The target is an MBL fold metallo-hydrolase from Streptomyces, possibly a single domain of it: REVEDGDILDFGGGAVVIAVPGHTEGSIALHLPEPAVLFTGDAVANVGRTMLGVFNTDRARAIESLHRLAKLEVETAVFGHGDPIGRGATAALQAAAAATM

The starting binder is a nanobody (VHH), numbered sequentially along its chain: QVQLVESGGGLVQAGGSLRLSCAASGRNFRLAVSAWFRQAPGKEREFVAAVKRRGSTHYADSVKGRFTISRDNAKNTVFLQMNSLKPEDTAVYYCAADRLLLKGFGEDDFDYWGQGTQVTVSS

A model of the two together, with the target as the first chain:
């Protein structure tokens, strides 16, 4: 089944689909507001530090997507590559977004 | 896909009170955050108050102690109780909301907006 930006999936108290194009055109993240969790997919990596994902088809769009994710209030983030962040994920995402400026 | 409709605006004398309501409607929708903004003539739209789904609230300094934001999740309605109103509170009041839990309350952070309701406070 196809999902779109803004769809709500029935798990984790409601998972909101976020379009995060740049790695691929169809890349998505999932935001679970109730537990304050974000699944970034490959839009963001956390290998040694939190950073823009690699091997992007469109870097400018990937940067825009990262900045969109950095507006979220999240404690936990899980990435397509690298270790999860258990606490303070918003600050890590904001630092990653700032590094692209 | 989500519609926000404000009501409860009007004319009131300084020192008076008004209660604004914002009803949300749409399919398969959960609001993670709802807020009120206001815009006085010739000024930029400014943040007034926000409430998150878990109940935490946030206020602009100019309204702390006078305004109270609340939500009724069963009715998908958000309220702004405005007490001790002053002429400087005169503005169009807008309801805003987002499905995502937002760190900040800038007007560019919110995806859904109502049409606004006029509040006029006479001296």
């Amino acid at each position: 089944r196809e999902v779109e930006d803004g769809d709500i999936l029935d798990f984790g108290g409601g998972a909101v689909v976020i379009a995060v194009p740049g790695h691929t055109e169809g890349s998505i993240a999932l935001h679970l507001p109730e537990p304050a969790v974000l699944f970034t997919g490959d839009a963001v990596a956390n290998v040694g530090r939190t950073m823009l994902g690699v091997f992007n088809t469109d870097r400018a769009r990937a940067i825009e997507s990262l900045h969109r994710l950095a507006k979220l209030e999240v404690e936990t983030a899980v990435f397509g590559h690298g270790d999860p962040i258990g606490r303070g994920a918003t600050a890590a995402l904001q630092a990653a977004a700032a590094a692209t400026m | 896909q989500v519609q926000l409709v404000e009501s409860g605006g009007g004319l009131v004398q300084a020192g008076g009170s008004l209660r604004l309501s914002c009803a949300a409607s749409g399919r398969n929708f959960r609001l993670a955050v709802s807020a009120w903004f206001r815009q006085a003539p010739g000024k930029e739209r400014e943040f007034v108050a926000a409430v998150k789904r878990r109940g935490s609230t946030h206020y602009a300094d100019s309204v702390k102690g006078r305004f109270t934001i609340s939500r009724d999740n069963a009715k998908n309605t958000v309220f702004l109780q405005m007490n001790s109103l002053k002429p400087e509170d005169t503005a169009v009041y807008y309801c805003a909301a987002d499905r995502l839990l937002l760190k900040g309350f800038g007007e560019d952070d919110f995806d859904y907006w109502g049409q606004g309701t006029q509040v006029t406070v006479s001296s």

The target's site combines a largely hydrophobic strand surface (Ile8, Val16, Ile18, His31) with loops bearing Pro33, Glu34, Leu72 and Glu73, and a helix bearing Lys71. The binder approaches with Arg30 and Ala32 of CDR1, Lys52, Arg53 and Arg54 of CDR2, and residues 99, 100, 101, 103 and 109 of CDR3. All structures and binding effects described here are computed, and none has been measured. Each variant is built on and compared with the reference, the best design up to that point.

The variant p.Asp108Glu + p.Asp109Trp ranks worse than the starting design. Binder Asp109 forms a salt bridge with target Lys71, whereas tryptophan can only lie against it. Position 108 also gives up a faint contact with that lysine. The lost charge pair is a plausible cause, though the mutations are not separated.

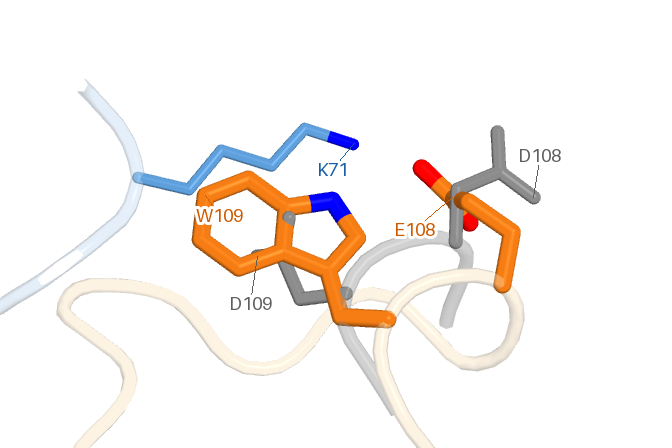
Close-up of p.Asp108Glu + p.Asp109Trp near target Lys71, with old side chains in gray, new ones in orange and target residues in blue. Only one of the repeated predictions is pictured each time, with dashes for its possible hydrogen bonds; only those that persist from model to model count as bonds in the text.

With p.Phe29Ser in CDR1, predicted binding is improved, and this becomes the reference. Phe29 only grazes target Ile8, and serine makes no lasting contact. The neighboring binder Asn28, however, now meets target Asp7 and Ile8 and hydrogen-bonds to the Ile8 backbone. Removing the ring may let the loop settle closer, although the Asp109 salt bridge is lost.

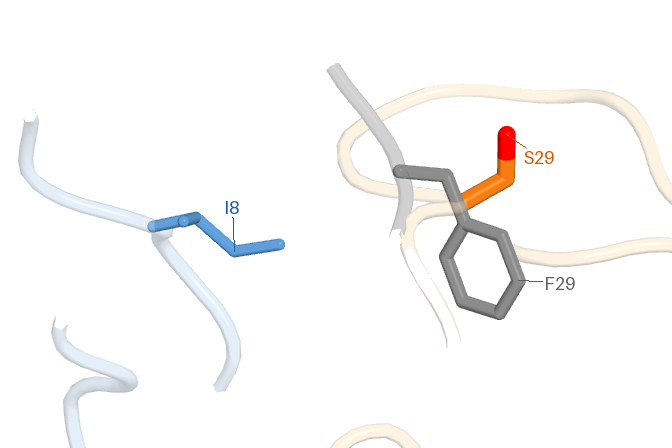
The p.Phe29Ser mutation beside target Ile8.

Computed binding goes down sharply with p.Leu100Ser. Binder Leu100 sits among target Val16, Ile18, His31 and Leu72, and with serine there the complex cannot be modelled reliably. A small polar side chain probably leaves this hydrophobic pocket unfilled.

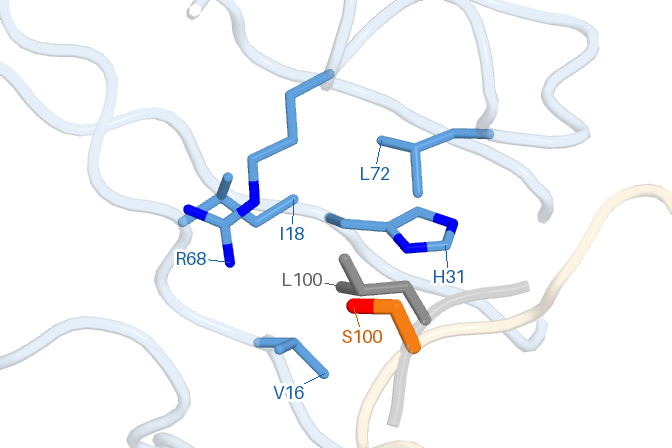
The p.Leu100Ser mutation with target Val16, Ile18, His31, Arg68 and Leu72.

The variant p.Leu102Gln is expected to be a much weaker binder. Leucine and glutamine alike only skim target Lys71, Leu72 and Glu73, so the contacts do not explain the drop.

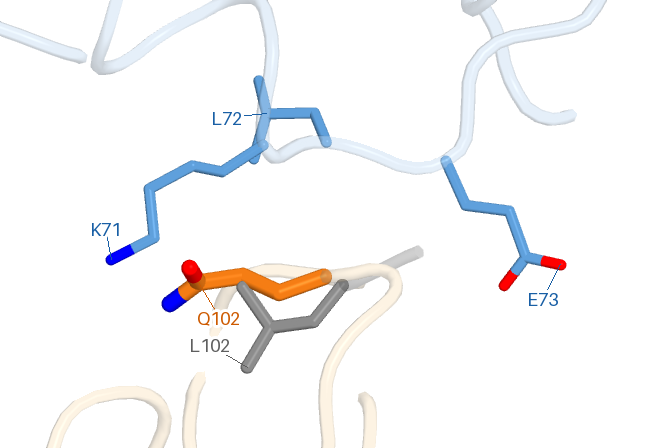
The p.Leu102Gln mutation next to target Lys71, Leu72 and Glu73.

Combining p.Arg99Asp + p.Leu101Phe is predicted to diminish binding greatly, and no reliable placement of the binder emerges. In the reference, binder Arg99 hydrogen-bonds to the backbone of target Gly6 and lies across Ile8 and Val16. Binder Leu101 rests against target Pro33 and Glu73, pairing backbone to backbone with the latter. Either the short, acidic aspartate or the bulky ring could be responsible.

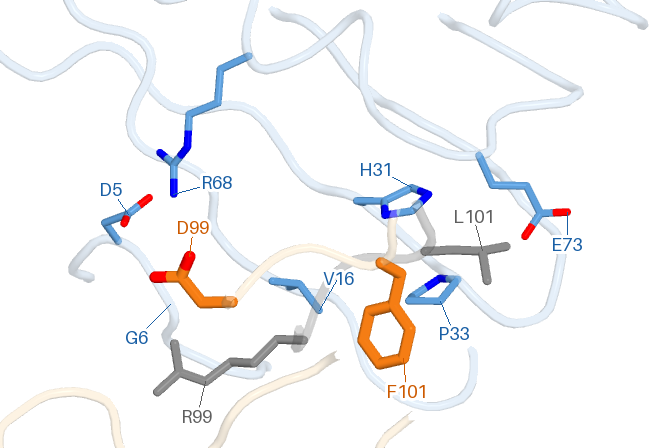
The p.Arg99Asp + p.Leu101Phe mutations among target residues including Gly6, Val16, Pro33 and Glu73.

On its own, p.Leu101Tyr ranks far worse. Tyrosine keeps the backbone bond to target Glu73, but now lies against Val16 and Pro33. Binder Arg99 gains a salt bridge with target Asp5 while coming close to the like-charged Arg68, and binder Asn28 loses its hold on target Asp7 and Ile8. These shifts suggest that the ring fits only by displacing other parts of the interface.

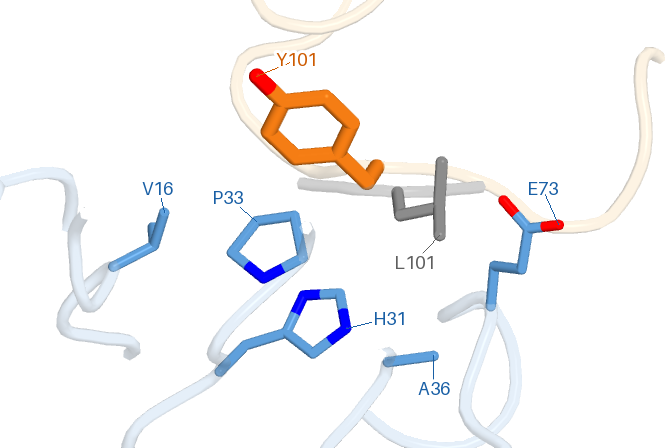
The p.Leu101Tyr mutation with target Val16, His31, Pro33, Ala36 and Glu73.

Predicted binding is reduced by p.Lys52His + p.Arg99Leu. His52 gives up the salt bridge with target Glu73, and Leu99 still touches target Gly6 but loses the hydrogen bond and the contacts with Ile8 and Val16. CDR1 also loosens around target Ile8. New salt bridges, from binder Lys103 to target Glu73 and binder Asp109 to target Lys71, apparently do not compensate.

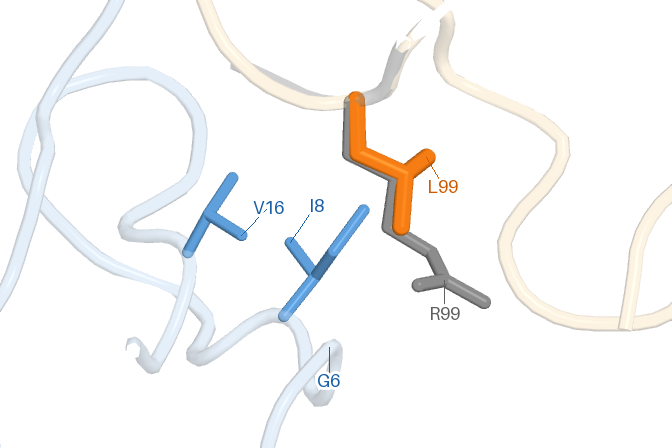
The p.Arg99Leu mutation facing target Gly6, Ile8 and Val16.

For p.Leu102Phe, computed binding goes down steeply. The ring makes fuller contact with target Lys71 and Leu72 than leucine does, so added contact is no guarantee of benefit. Since both a polar and an aromatic replacement fare badly, Leu102 may help set the shape of CDR3.

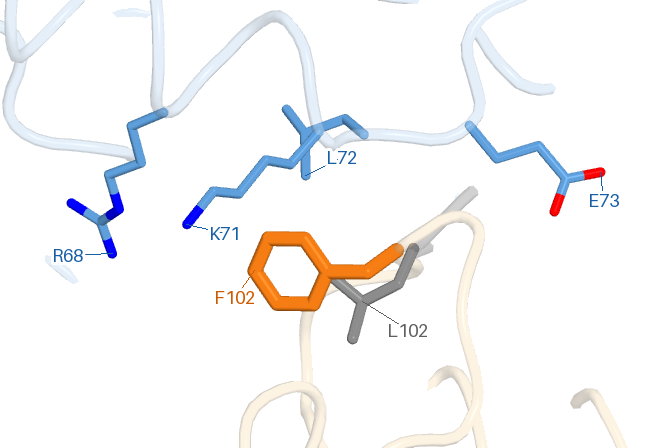
The p.Leu102Phe mutation alongside target Arg68, Lys71, Leu72 and Glu73.

The variant p.Leu100Ile is expected to be a weaker binder. Isoleucine reaches the same pocket residues as leucine, but binder Arg30 loses contact with target Ile8. Branching nearer the backbone may change how the binder seats, which would mean the pocket selects for shape as well as hydrophobicity.

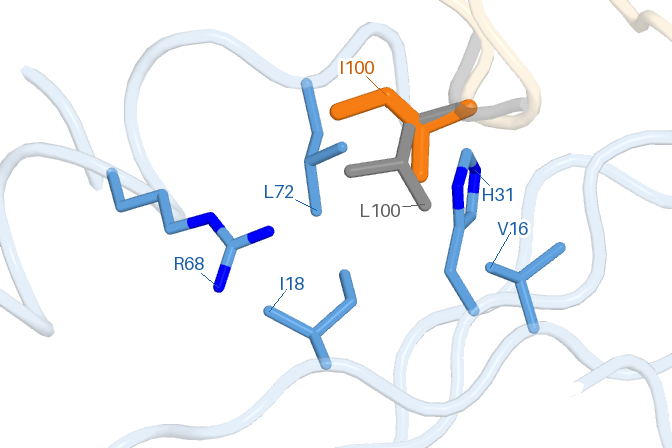
The p.Leu100Ile mutation with target Val16, Ile18, His31, Arg68 and Leu72.

The pair p.Asn28Asp + p.Leu101Thr is predicted to boost binding, and both mutations enter the reference. Thr101 trades leucine's packing against target Pro33 and Glu73 for hydrogen bonds to His31, while keeping the backbone bond to Glu73. Asp28 retains contact with target Ile8 but loses asparagine's hydrogen bonds. Elsewhere, binder Arg30 and Asp109 form salt bridges with target Asp10 and Lys71 respectively, and binder Arg53 bonds to the backbone of target Gly13. A small polar residue seems well suited beside His31, but neither mutation can be credited alone.

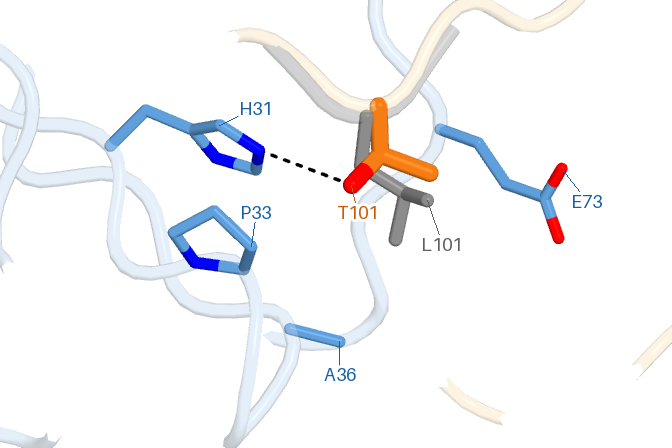
The p.Leu101Thr mutation with target His31, Pro33, Ala36 and Glu73.

The variant p.Arg53Lys + p.Leu100Phe ranks far worse. Lys53 loses arginine's salt bridge with target Glu34 and its hydrogen bond to Gly13. Phe100 contacts the same pocket as leucine, but binder Thr101 no longer bonds to target His31, and binder Arg99 leaves target Val16. The larger ring may push its neighbors away, though the change at 53 could also contribute.

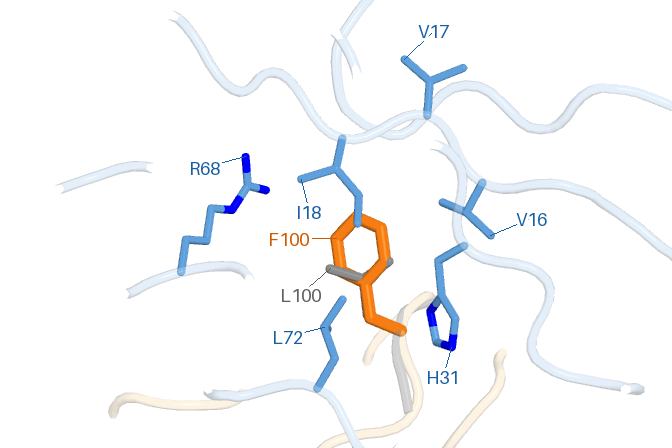
The p.Leu100Phe mutation among target residues including Val16, Ile18, His31 and Leu72.

Computed binding goes up with p.Val33Thr + p.Gly104Asn, and both are carried forward. Binder position 33 has no stable target contact before or after, and position 104 merely brushes target Lys71 in either form. The contacts leave this gain unexplained.

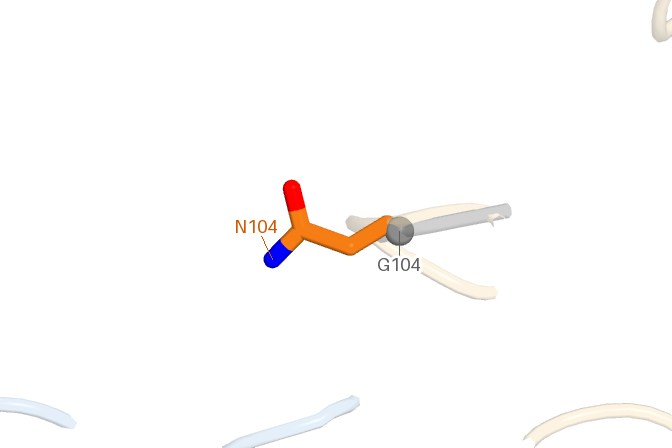
The p.Gly104Asn mutation, with no target residue near enough to be drawn.

The variant p.Gly106Pro is expected to be a stronger binder and takes over as the reference. Neither residue holds a contact with the target, but binder Asp109 now lies against target Lys71 in addition to pairing with its charge. Proline restricts the backbone and may steady CDR3 in its bound shape.

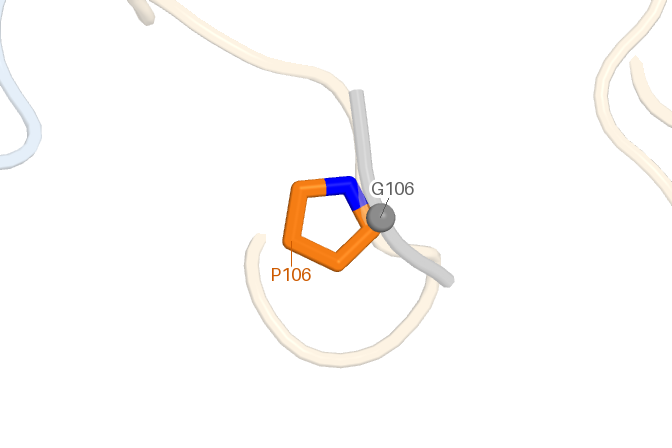
The p.Gly106Pro mutation, with no target residue within drawing range.

Predicted binding is essentially unchanged by p.Arg53Ile, so arginine stays. Isoleucine preserves the contact with target Pro33 and Glu34 and gives up the salt bridge to Glu34. Covering this loop appears to matter more than matching its charge.

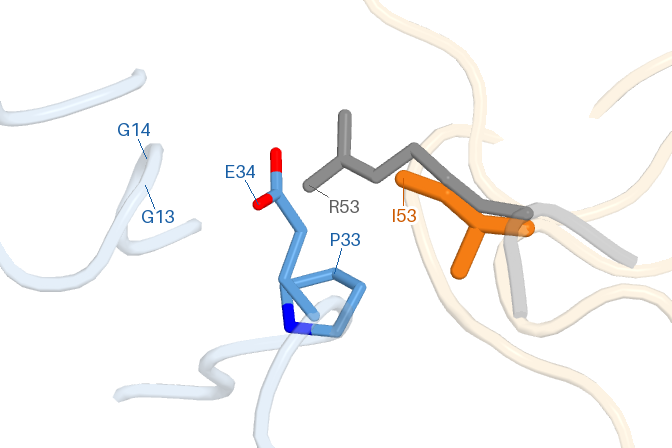
The p.Arg53Ile mutation near target Gly13, Gly14, Pro33 and Glu34.

The combination p.Arg99Pro + p.Lys103Ser ranks worse. Pro99 still touches target Val16, but loses Ile8 and the hydrogen bond to Gly6. Ser103 keeps the backbone pairing with target Lys71 and adds a hydrogen bond there, yet lacks lysine's contacts with Glu73 and Thr90. Binder Arg53 also slips off target Pro33. Lost reach at either mutated position could account for the result.

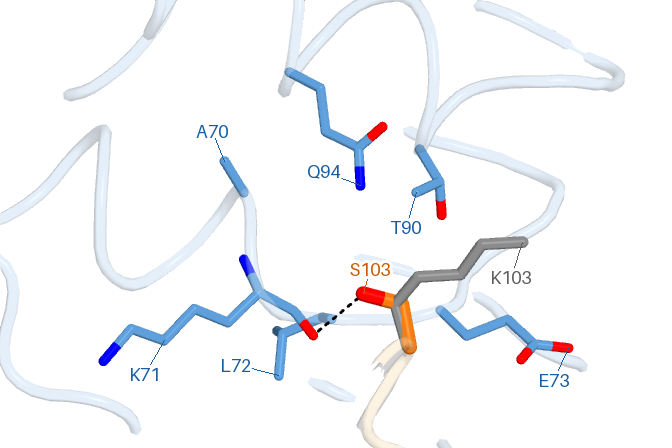
The p.Lys103Ser mutation among target residues including Lys71, Glu73 and Thr90.

With p.Arg53Pro + p.Leu102Gln, predicted binding is severely reduced, and the binder finds no dependable position. The variant replaces both the arginine that covers target Pro33 and Glu34 and the leucine that skims Lys71 to Glu73. Gln102 is already very unfavorable alone, so little can be concluded about Pro53.

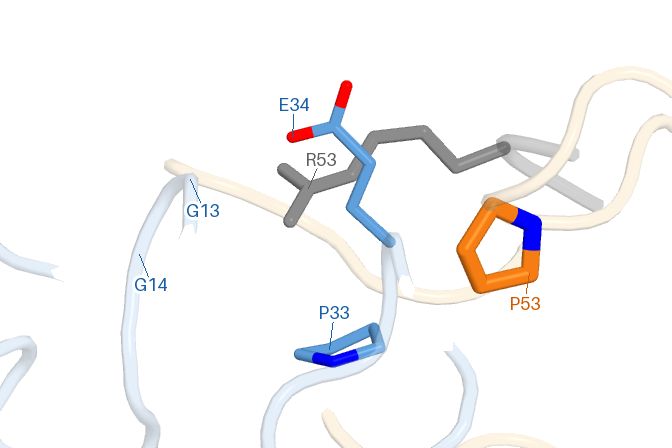
The p.Arg53Pro mutation with target Gly13, Gly14, Pro33 and Glu34.

The variant p.Arg99Asp + p.Asn104Gly is expected to be a far weaker binder, again without a trustworthy model of the complex. Asn104 has only a marginal contact with target Lys71, and earlier references dock well with glycine there. Asp99 is therefore the likelier cause: it is short, cannot donate arginine's hydrogen bond to target Gly6, and brings negative charge near target Asp5 and Asp7.

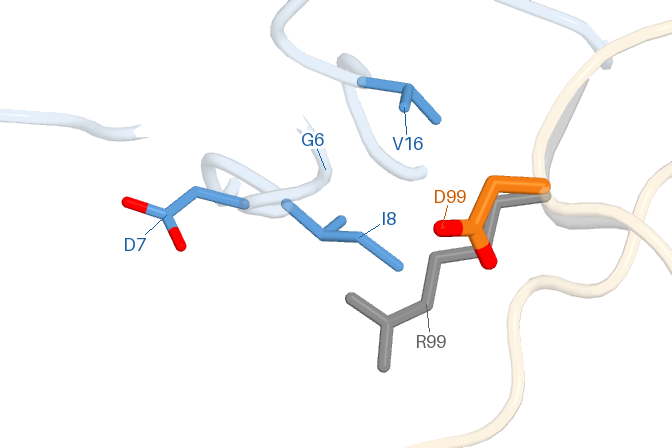
The p.Arg99Asp mutation, overlaid on the earlier design's pose, with target Gly6, Asp7, Ile8 and Val16.

The best design overall carries p.Asn28Asp + p.Phe29Ser + p.Val33Thr + p.Leu101Thr + p.Gly104Asn + p.Gly106Pro. It ranks far better than the start, and its interface is predicted with confidence: QVQLVESGGGLVQAGGSLRLSCAASGRDSRLATSAWFRQAPGKEREFVAAVKRRGSTHYADSVKGRFTISRDNAKNTVFLQMNSLKPEDTAVYYCAADRLTLKNFPEDDFDYWGQGTQVTVSS

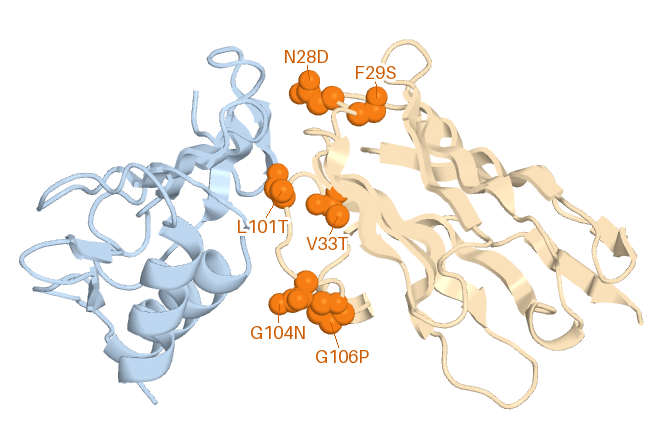
The whole final complex, with the target in pale blue, the binder in pale orange and side chains that differ from the start as orange spheres.

Against this target, the predictions favor a CDR3 anchored by Leu100 in the pocket of target Val16, Ile18, His31 and Leu72. Beside it, they favor a long hydrogen-bond donor at 99, arginine, to reach target Gly6 and cover Ile8 and Val16, and a small polar residue at 101, threonine, to engage target His31. Backbone bonds from binder 101 and 103 to target Glu73 and Lys71 complete this core, and Leu102 is best kept despite its light contact.

Around the core, the favored design pairs binder Arg30, Lys52 and Asp109 with target Asp10, Glu73 and Lys71 respectively, although these charge pairs are not tested individually. Position 53 accepts arginine or isoleucine against target Pro33 and Glu34. Ser29 and Pro106 are favored without holding the target themselves, probably through loop shape. The predictions argue against smaller, β-branched or aromatic residues at 100, aromatic rings at 101, and glutamine or phenylalanine at 102. Replacing Arg99, especially with aspartate, also looks unfavorable, though it is only tried alongside other mutations.